The target is a STAS/SEC14 domain-containing protein from Pseudoalteromonas xiamenensis.

Target sequence: MPHRERPFFYTTEFEKESLLLRAKATGHGKAEEVKQMFDVLTLIAKENNLTKLLINVEELTLDYSSEKMIDILYHIEQQHLDISIARIINQNEFKNDLIELFAEKHNLKIKNFTCEAPAIEWLNSQ

Starting minibinder sequence: MPYLRRTEKEIESDGGVVARVFVYVSSDEDEKPRLRIRIEFGGSVKYSREDLEAILRLFLRSVEEAEKELEELQ

This is the structural model for those sequences.
């Protein structure tokens, strides 16, 4: 039976004088869409001197293999970003554990949270 | 939230509309007006990295112009 998938969609916002870029992504994200979203968000952050990204991915399904997730994470590592990334996750997505393990191994400032307040506290401590 | 000004622009690439950008100027009580930017992206439109950078750069320039116009009003 074919899936009736929600289309991939994301939004971002920031205030001009802040250091924080907020984002939310929803629907079924293909590998190239998620990779492009990351490139867009980091470009916006760079152009506006934002050093912190808070992204809500609770309603995002990563609709691709773990191998492609690893490829995306290597892409992120190669960008040499001066940005810290906090992800608000749904605990039912096992790829979220893969992301956190990769980040720890590779010293990336990426961490998963289930609540916004601890995520913001972590971002502010970096 | 009260807004002094709200603008909306569509950002296009060769493949169609890739984003909608909203720029808000908010002024509440006696606080300084703040510029808040919100961007909504459609995920299914393909565009090159160079297209995206050009579109975003043009958007940021438009925000800068809006800020200057607001300052000139008083």
């Amino acid at each position: 039976m074919p899936h009736r998938e929600r289309p991939f969609f994301y939004t971002t916002e920031f205030e001009k004088e802040s250091l924080l870029l907020r984002a939310k992504a929803t629907g079924h994200g293909k590998a190239e869409e998620v990779k492009q979203m990351f490139d867009v968000l980091t470009l916006i952050a760079k152009e506006n001197n934002l050093t912190k990204l808070l992204i809500n991915v609770e309603e995002l399904t990563l609709d691709y293999s773990s191998e492609k997730m690893i490829d995306i994470l290597y892409h992120i590592e190669q960008q040499h970003l001066d940005i810290s990334i906090a992800r608000i996750i749904n605990q039912n997505e096992f790829k979220n554990d893969l992301i956190e393990l990769f980040a720890e191994k590779h010293n990336l400032k990426i961490k998963n949270f289930t609540c916004e307040a601890p995520a913001i506290e972590w971002l502010n401590s970096q | 939230m009260p807004y002094l000004r709200r603008t909306e622009k569509e950002i296009e690439s060769d493949g169609g509309v890739v984003a909608r950008v909203f720029v808000y100027v908010s002024s509440d009580e006696d606080e300084k007006p703040r510029l808040r930017i919100r961007i909504e992206f459609g995920g299914s439109v393909k565009y090159s990295r160079e297209d995206l950078e050009a579109i975003l750069r043009l958007f940021l320039r438009s925000v800068e112009e809006a800020e200057k116009e607001l300052e000139e009003l008083q």

All structures and effects on binding are computed rather than measured, and each verdict reflects how a model judges the predicted interface.

## Candidate 1: R34L

R34, on the binder's third strand, only grazes target E15. Swapping it for leucine is predicted to be neutral. L34 makes the same marginal contact, so the arginine's charge seems to contribute little in this pose. The starting design remains the parent sequence.

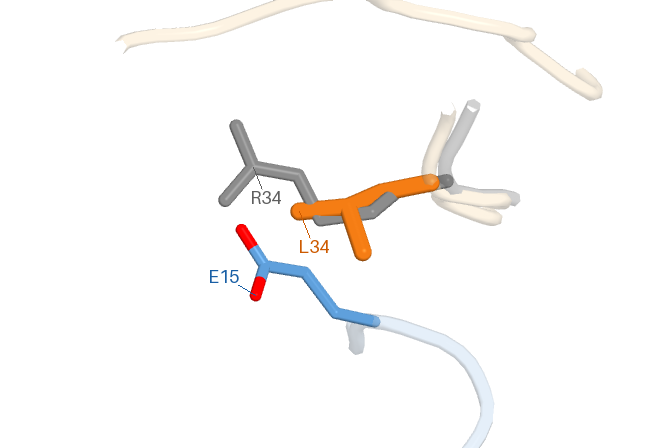
R34L is shown beside target E15, with the old side chain in gray, the new one in orange and target residues in blue. Each close-up shows one of several predicted models, with close polar atoms joined by dashes; the text follows the consensus of the predictions, so the two can differ.

## Candidate 2: E67Q

E67 sits on the binder's helix, just within reach of target K16. The calculation is indifferent to E67Q, which removes its negative charge. Q67 also brushes K16, and the loss of a salt bridge between binder R38 and target E13 has no evident cost. The original glutamate was probably too loosely engaged to matter. The swap is not kept.

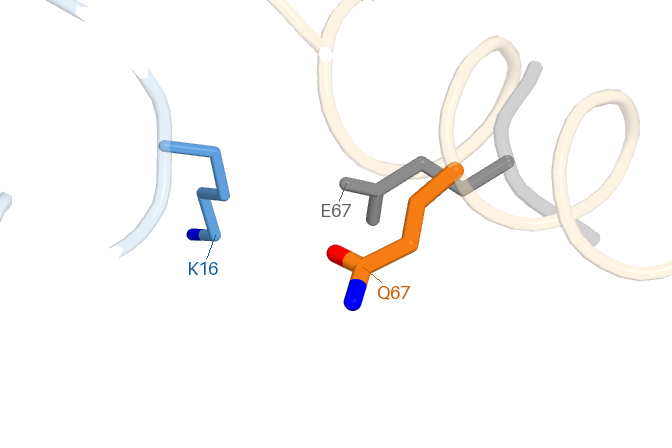
E67Q is shown with target K16.

## Candidate 3: I39F

I39, in the binder's third strand, forms a backbone hydrogen bond with target T12 and rests against it. The bulkier I39F is predicted to be neutral. F39 keeps both interactions and reaches target I44, while binder R36 gains a salt bridge to target E15. There appears to be room for a ring, but the added contacts bring no clear reward, and I39 stays.

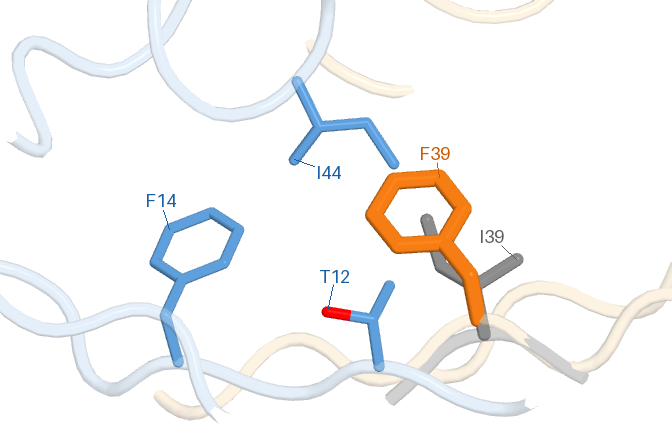
I39F is shown among target T12, F14 and I44.

## Candidate 4: Y47Q

Binder Y47 lies in the loop after the third strand, against Q36 on a target helix. Y47Q is neither favored nor disfavored by the calculation. Q47 scarcely reaches Q36, and binder R38 loses its hold on target T11 and E13. The contacts do not explain why these losses are tolerated. The parent sequence is unchanged.

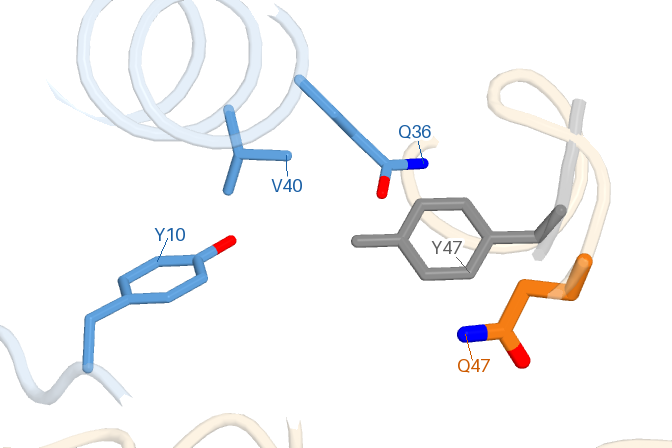
Y47Q is shown with target Y10, Q36 and V40.

## Candidate 5: K46I

K46, in the same binder loop, has no lasting contact with the target. K46I is predicted to be beneficial. I46 settles against target E32 and E33. Lysine might seem the natural partner for glutamates, but it is flexible and often stays in the solvent. A compact, branched side chain probably fits better against their nonpolar carbons. This candidate becomes the parent sequence.

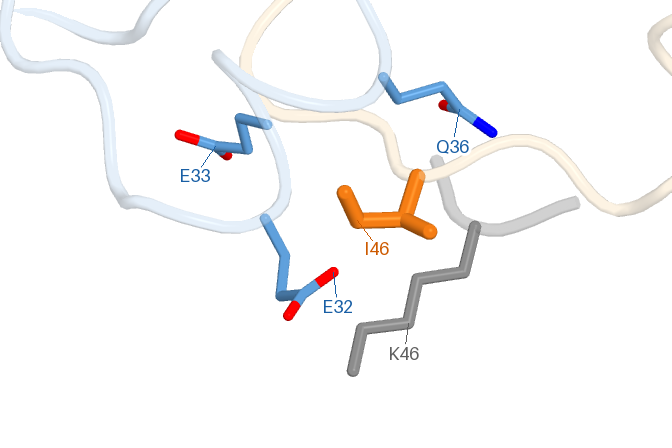
K46I is shown with target E32, E33 and Q36.

## Candidate 6: F41I

F41, on the binder's third strand, makes a backbone hydrogen bond to target Y10 and nestles against Y10, V40 and I44. The calculation disfavors F41I. I41 keeps the Y10 interactions but reaches neither V40 nor I44, and binder L52 also loses target V40. Binder L35 gains contact with target K16. The phenylalanine ring likely spans the space between the target's strand and helix in a way isoleucine cannot, and it is retained.

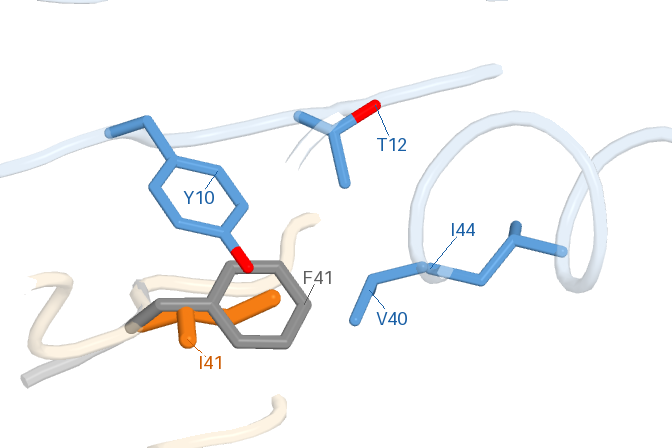
F41I is shown among target Y10, T12, V40 and I44.

## Candidate 7: I37M/L56I

Binder I37 pairs its backbone with target F14 and leans on that residue, while L56 on the binder's helix meets target L43 and I44. Together, the swaps are predicted to be deleterious. M37 keeps F14 and adds K16, and I56 retains its partners, but binder F59 loses target N48. Altered side-chain shapes may shift how the helix sits, though neither swap can be blamed alone. Both are dropped.

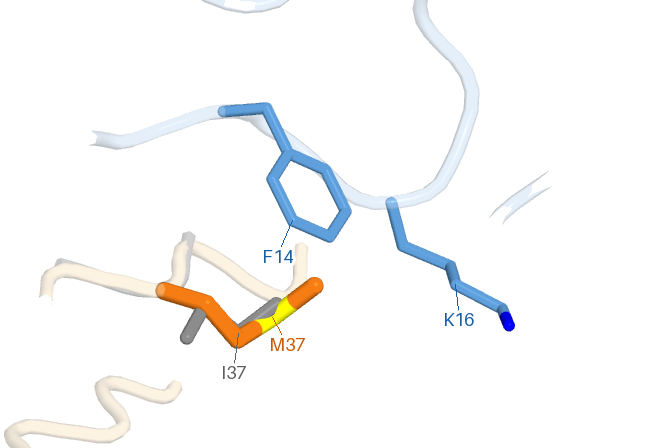
I37M is shown with target F14 and K16.

## Candidate 8: R34Q

In the current parent sequence, binder R34 forms a salt bridge with target E15. R34Q is disfavored by the calculation. Q34 has no stable contact, and neighboring L35 loses its backbone hydrogen bond to target K16, suggesting that this end of the strand loosens. Leucine was tolerated when R34 only grazed E15, so the arginine may matter only once the bridge forms. R34 stays.

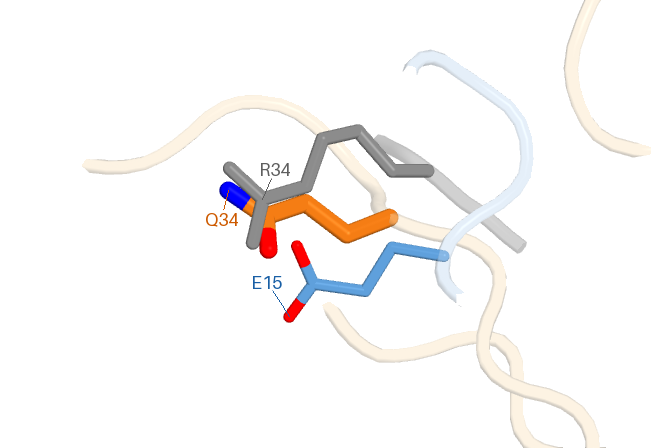
R34Q is shown beside target E15.

## Candidate 9: L52V/V63Q

Both positions are on the binder's helix, where L52 contacts target V40 and V63 contacts target K16. The pair is predicted to be deleterious. V52 still meets V40, but Q63 only skims target F14, K16 and N48. New contacts from binder L35 to target K16 and binder R36 to target E15 do not compensate. Shortening one nonpolar side chain and making another polar may loosen the helix's fit, but their effects cannot be separated. Neither is kept.

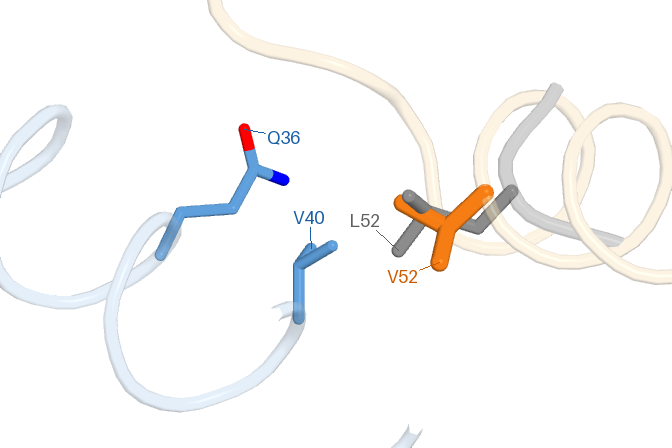
L52V is shown with target Q36 and V40.

## Candidate 10: R5Y/L60R

Neither R5, on the binder's first strand, nor L60, on its helix, touches the target consistently. The calculation favors the double swap. R60 forms a salt bridge with target E47, Y5 stays out of the interface, and binder L35 gains contact with target K16. The new charge pair is the most direct explanation, although Y5 could act through the binder's own fold and neither swap is tested alone. Both join K46I in the parent sequence.

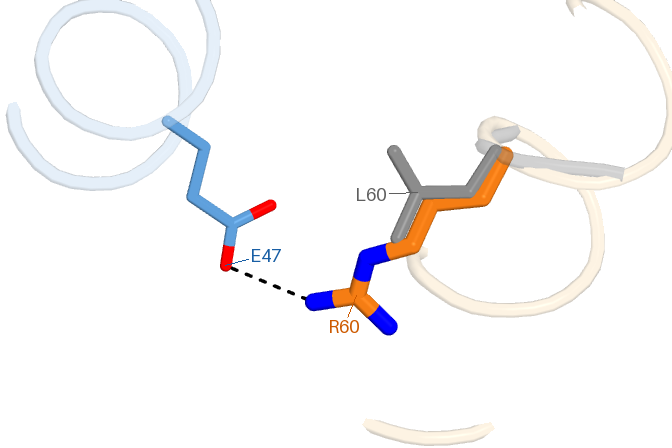
L60R is shown with target E47.

## Candidate 11: R34G/F41L

In this parent sequence, binder R34 lightly touches target E15, and binder F41 lies against target Y10 and V40. R34G/F41L is predicted to be strongly deleterious. G34 makes no steady contact, and L41 holds Y10 but loses V40. Binder R36 trades its salt bridge with target E13 for one with E15, binder R38 lets go of target T11 and E13, and binder E67 picks up target K16. Flexible glycine and the missing ring may both unsettle the strand, in unknown proportions. The swaps are discarded.

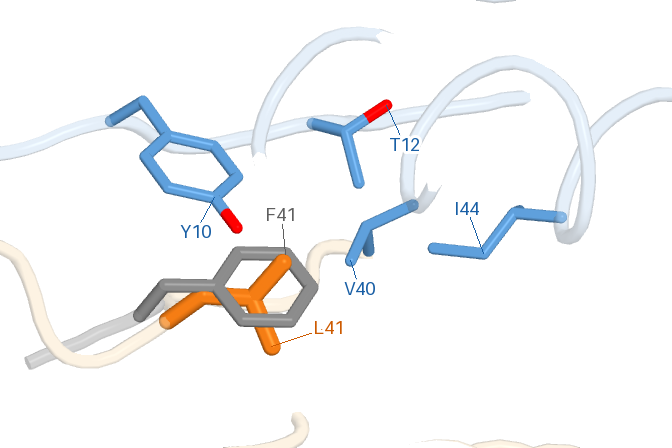
F41L is shown among target Y10, T12, V40 and I44.

## Candidate 12: F41M

F41M puts a long, flexible side chain in place of the binder ring that touches target Y10 and V40. This swap is disfavored by the calculation. M41 preserves the Y10 interactions but misses V40, despite a new hydrogen bond from binder S44 to target E33. Isoleucine and leucine also lost V40, which suggests that the site needs the ring's shape as well as its nonpolar character. F41 stays.

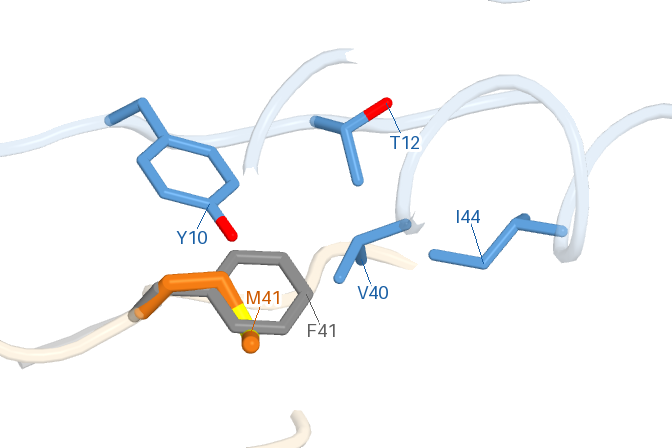
F41M is shown among target Y10, T12, V40 and I44.

## Candidate 13: L35H

Binder L35, in the third strand, forms a backbone hydrogen bond with target K16 and also lies against it. The calculation strongly disfavors L35H. H35 still touches K16, but the hydrogen bond is gone. Farther along, binder I37 loses its packing with target F14, R38 with target T11, and S44 its hydrogen bond to the target's F8 backbone. A few contacts appear, including binder F59 with target I44. The polar ring seems to disturb the pairing along the whole strand, and it is not adopted.

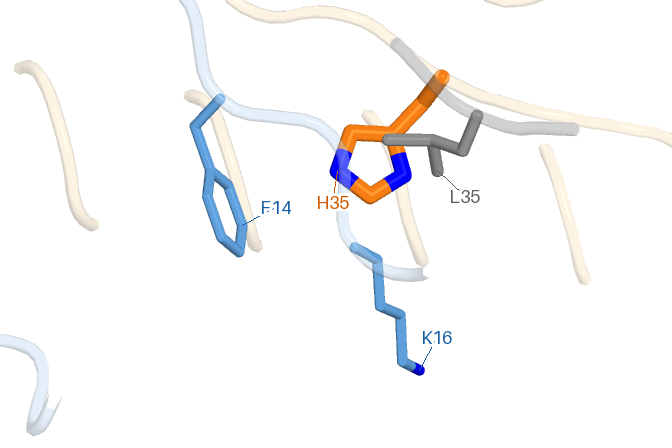
L35H is shown with target F14 and K16, with the old binder laid onto the new pose.

## Candidate 14: Y47H/L52Q

Binder Y47 rests on target Q36 and hydrogen-bonds to it through the backbone, while binder L52 covers target V40. This combination is predicted to be deleterious. H47 keeps the hydrogen bond but not the packing. Q52 still touches V40 and adds a hydrogen bond to Q36, yet the salt bridge from binder R36 to target E13 and the backbone bond from binder S44 to target F8 disappear. Since Y47Q was tolerated earlier, a polar amide beside nonpolar V40 is a plausible cause, though it is not isolated. The parent sequence stands.

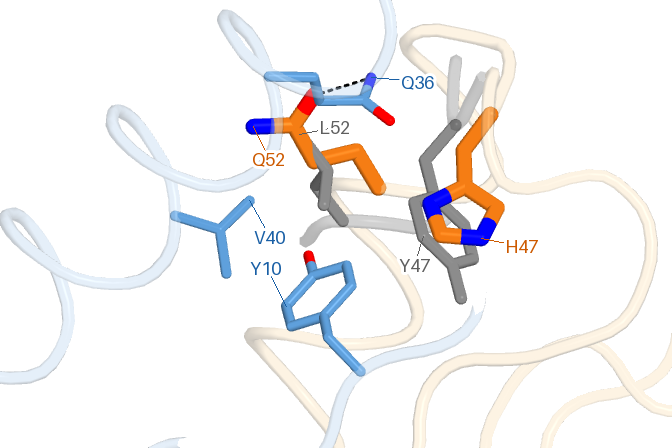
Y47H/L52Q is shown with target Y10, Q36 and V40.

## Candidate 15: G43V

G43, in the binder loop just past the third strand, makes only glancing contact with target F8 and F9. G43V is favored by the calculation. V43 fits against target P7 and F9, and binder F41 now also reaches target T12. Valine probably covers a nonpolar patch that glycine leaves exposed, and it may stiffen the loop as well. The swap is carried into the parent sequence.

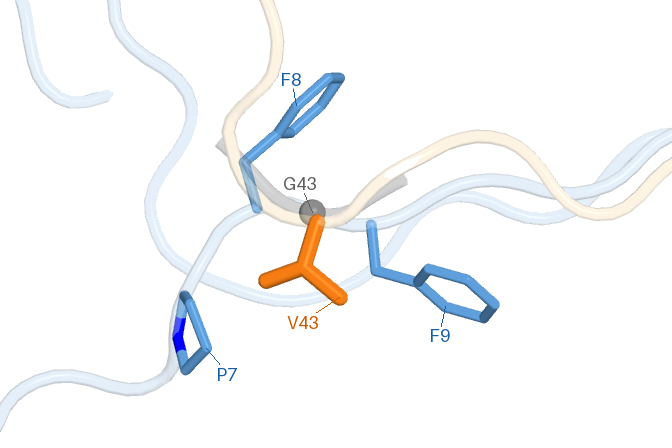
G43V is shown with target P7, F8 and F9.

## Candidate 16: F41I

Binder F41 now contacts target Y10, T12 and V40. In this setting, F41I is predicted to be strongly deleterious. I41 retains only Y10. Binder R38 loses target T11 and E13, and binder S44 loses its backbone bond to target F8, although binder R36 gains a bridge to target E15. The penalty is larger than before, perhaps because more of the interface now depends on the ring. The swap is not kept.

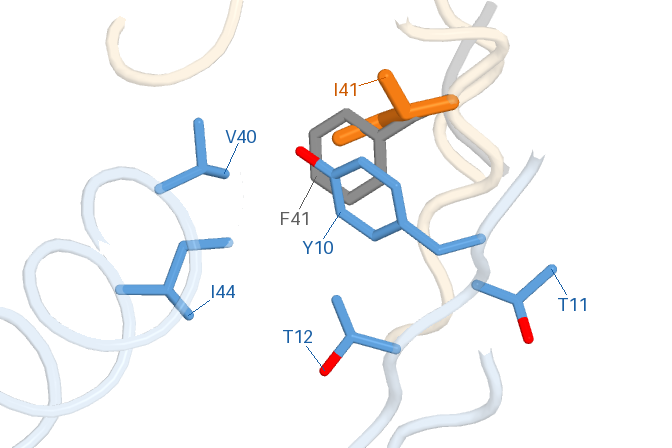
F41I is shown among target Y10, T11, T12, V40 and I44.

## What the target wants

The best design carries R5Y/K46I/G43V/L60R. The calculation strongly favors it over the starting design and models its interface with confidence.

Final sequence: MPYLYRTEKEIESDGGVVARVFVYVSSDEDEKPRLRIRIEFGVSVIYSREDLEAILRLFRRSVEEAEKELEELQ

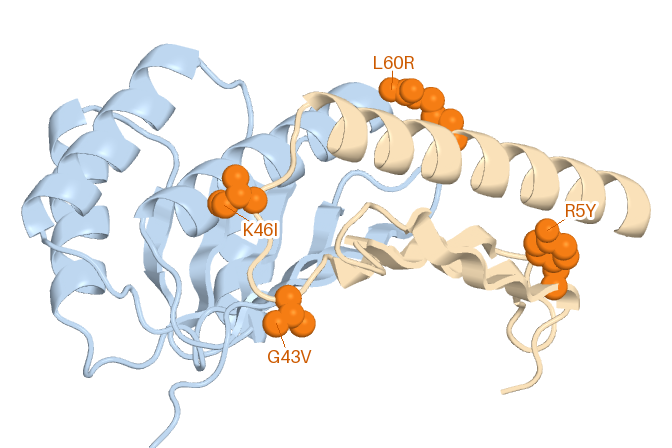
The final complex is shown with the target in pale blue, the binder in pale orange and the side chains that differ from the start as orange spheres.

The predictions favor a binder strand that pairs with the target's exposed strand. Binder L35, I37, I39 and F41 form backbone hydrogen bonds with target K16, F14, T12 and Y10, and binder S44 extends the pairing to target F8. These strand positions suit nonpolar side chains. Position 39 accepts isoleucine or phenylalanine, but at 41 phenylalanine, which also reaches target V40, is preferred to every replacement tried. Between them, binder R34, R36 and R38 offer positive charge to target E15 and E13.

In the binder's loop, the predictions favor branched nonpolar side chains: valine at 43 for target P7 and F9, and isoleucine at 46 for target E32 and E33. Position 47 tolerates glutamine. On the binder's helix, the favored design keeps L52, L56 and F59 against target V40, L43, F14 and N48, with R60 and E67 pairing with target E47 and K16.

The calculations argue against removing the ring at binder position 41, placing histidine at 35, or giving up R34 where it bridges to target E15. Swaps that reshape the helix's nonpolar face or make it polar also call for caution, though they are tested only in pairs. The predicted gains all come from changing positions that had little or no contact with the target while leaving the paired strand intact.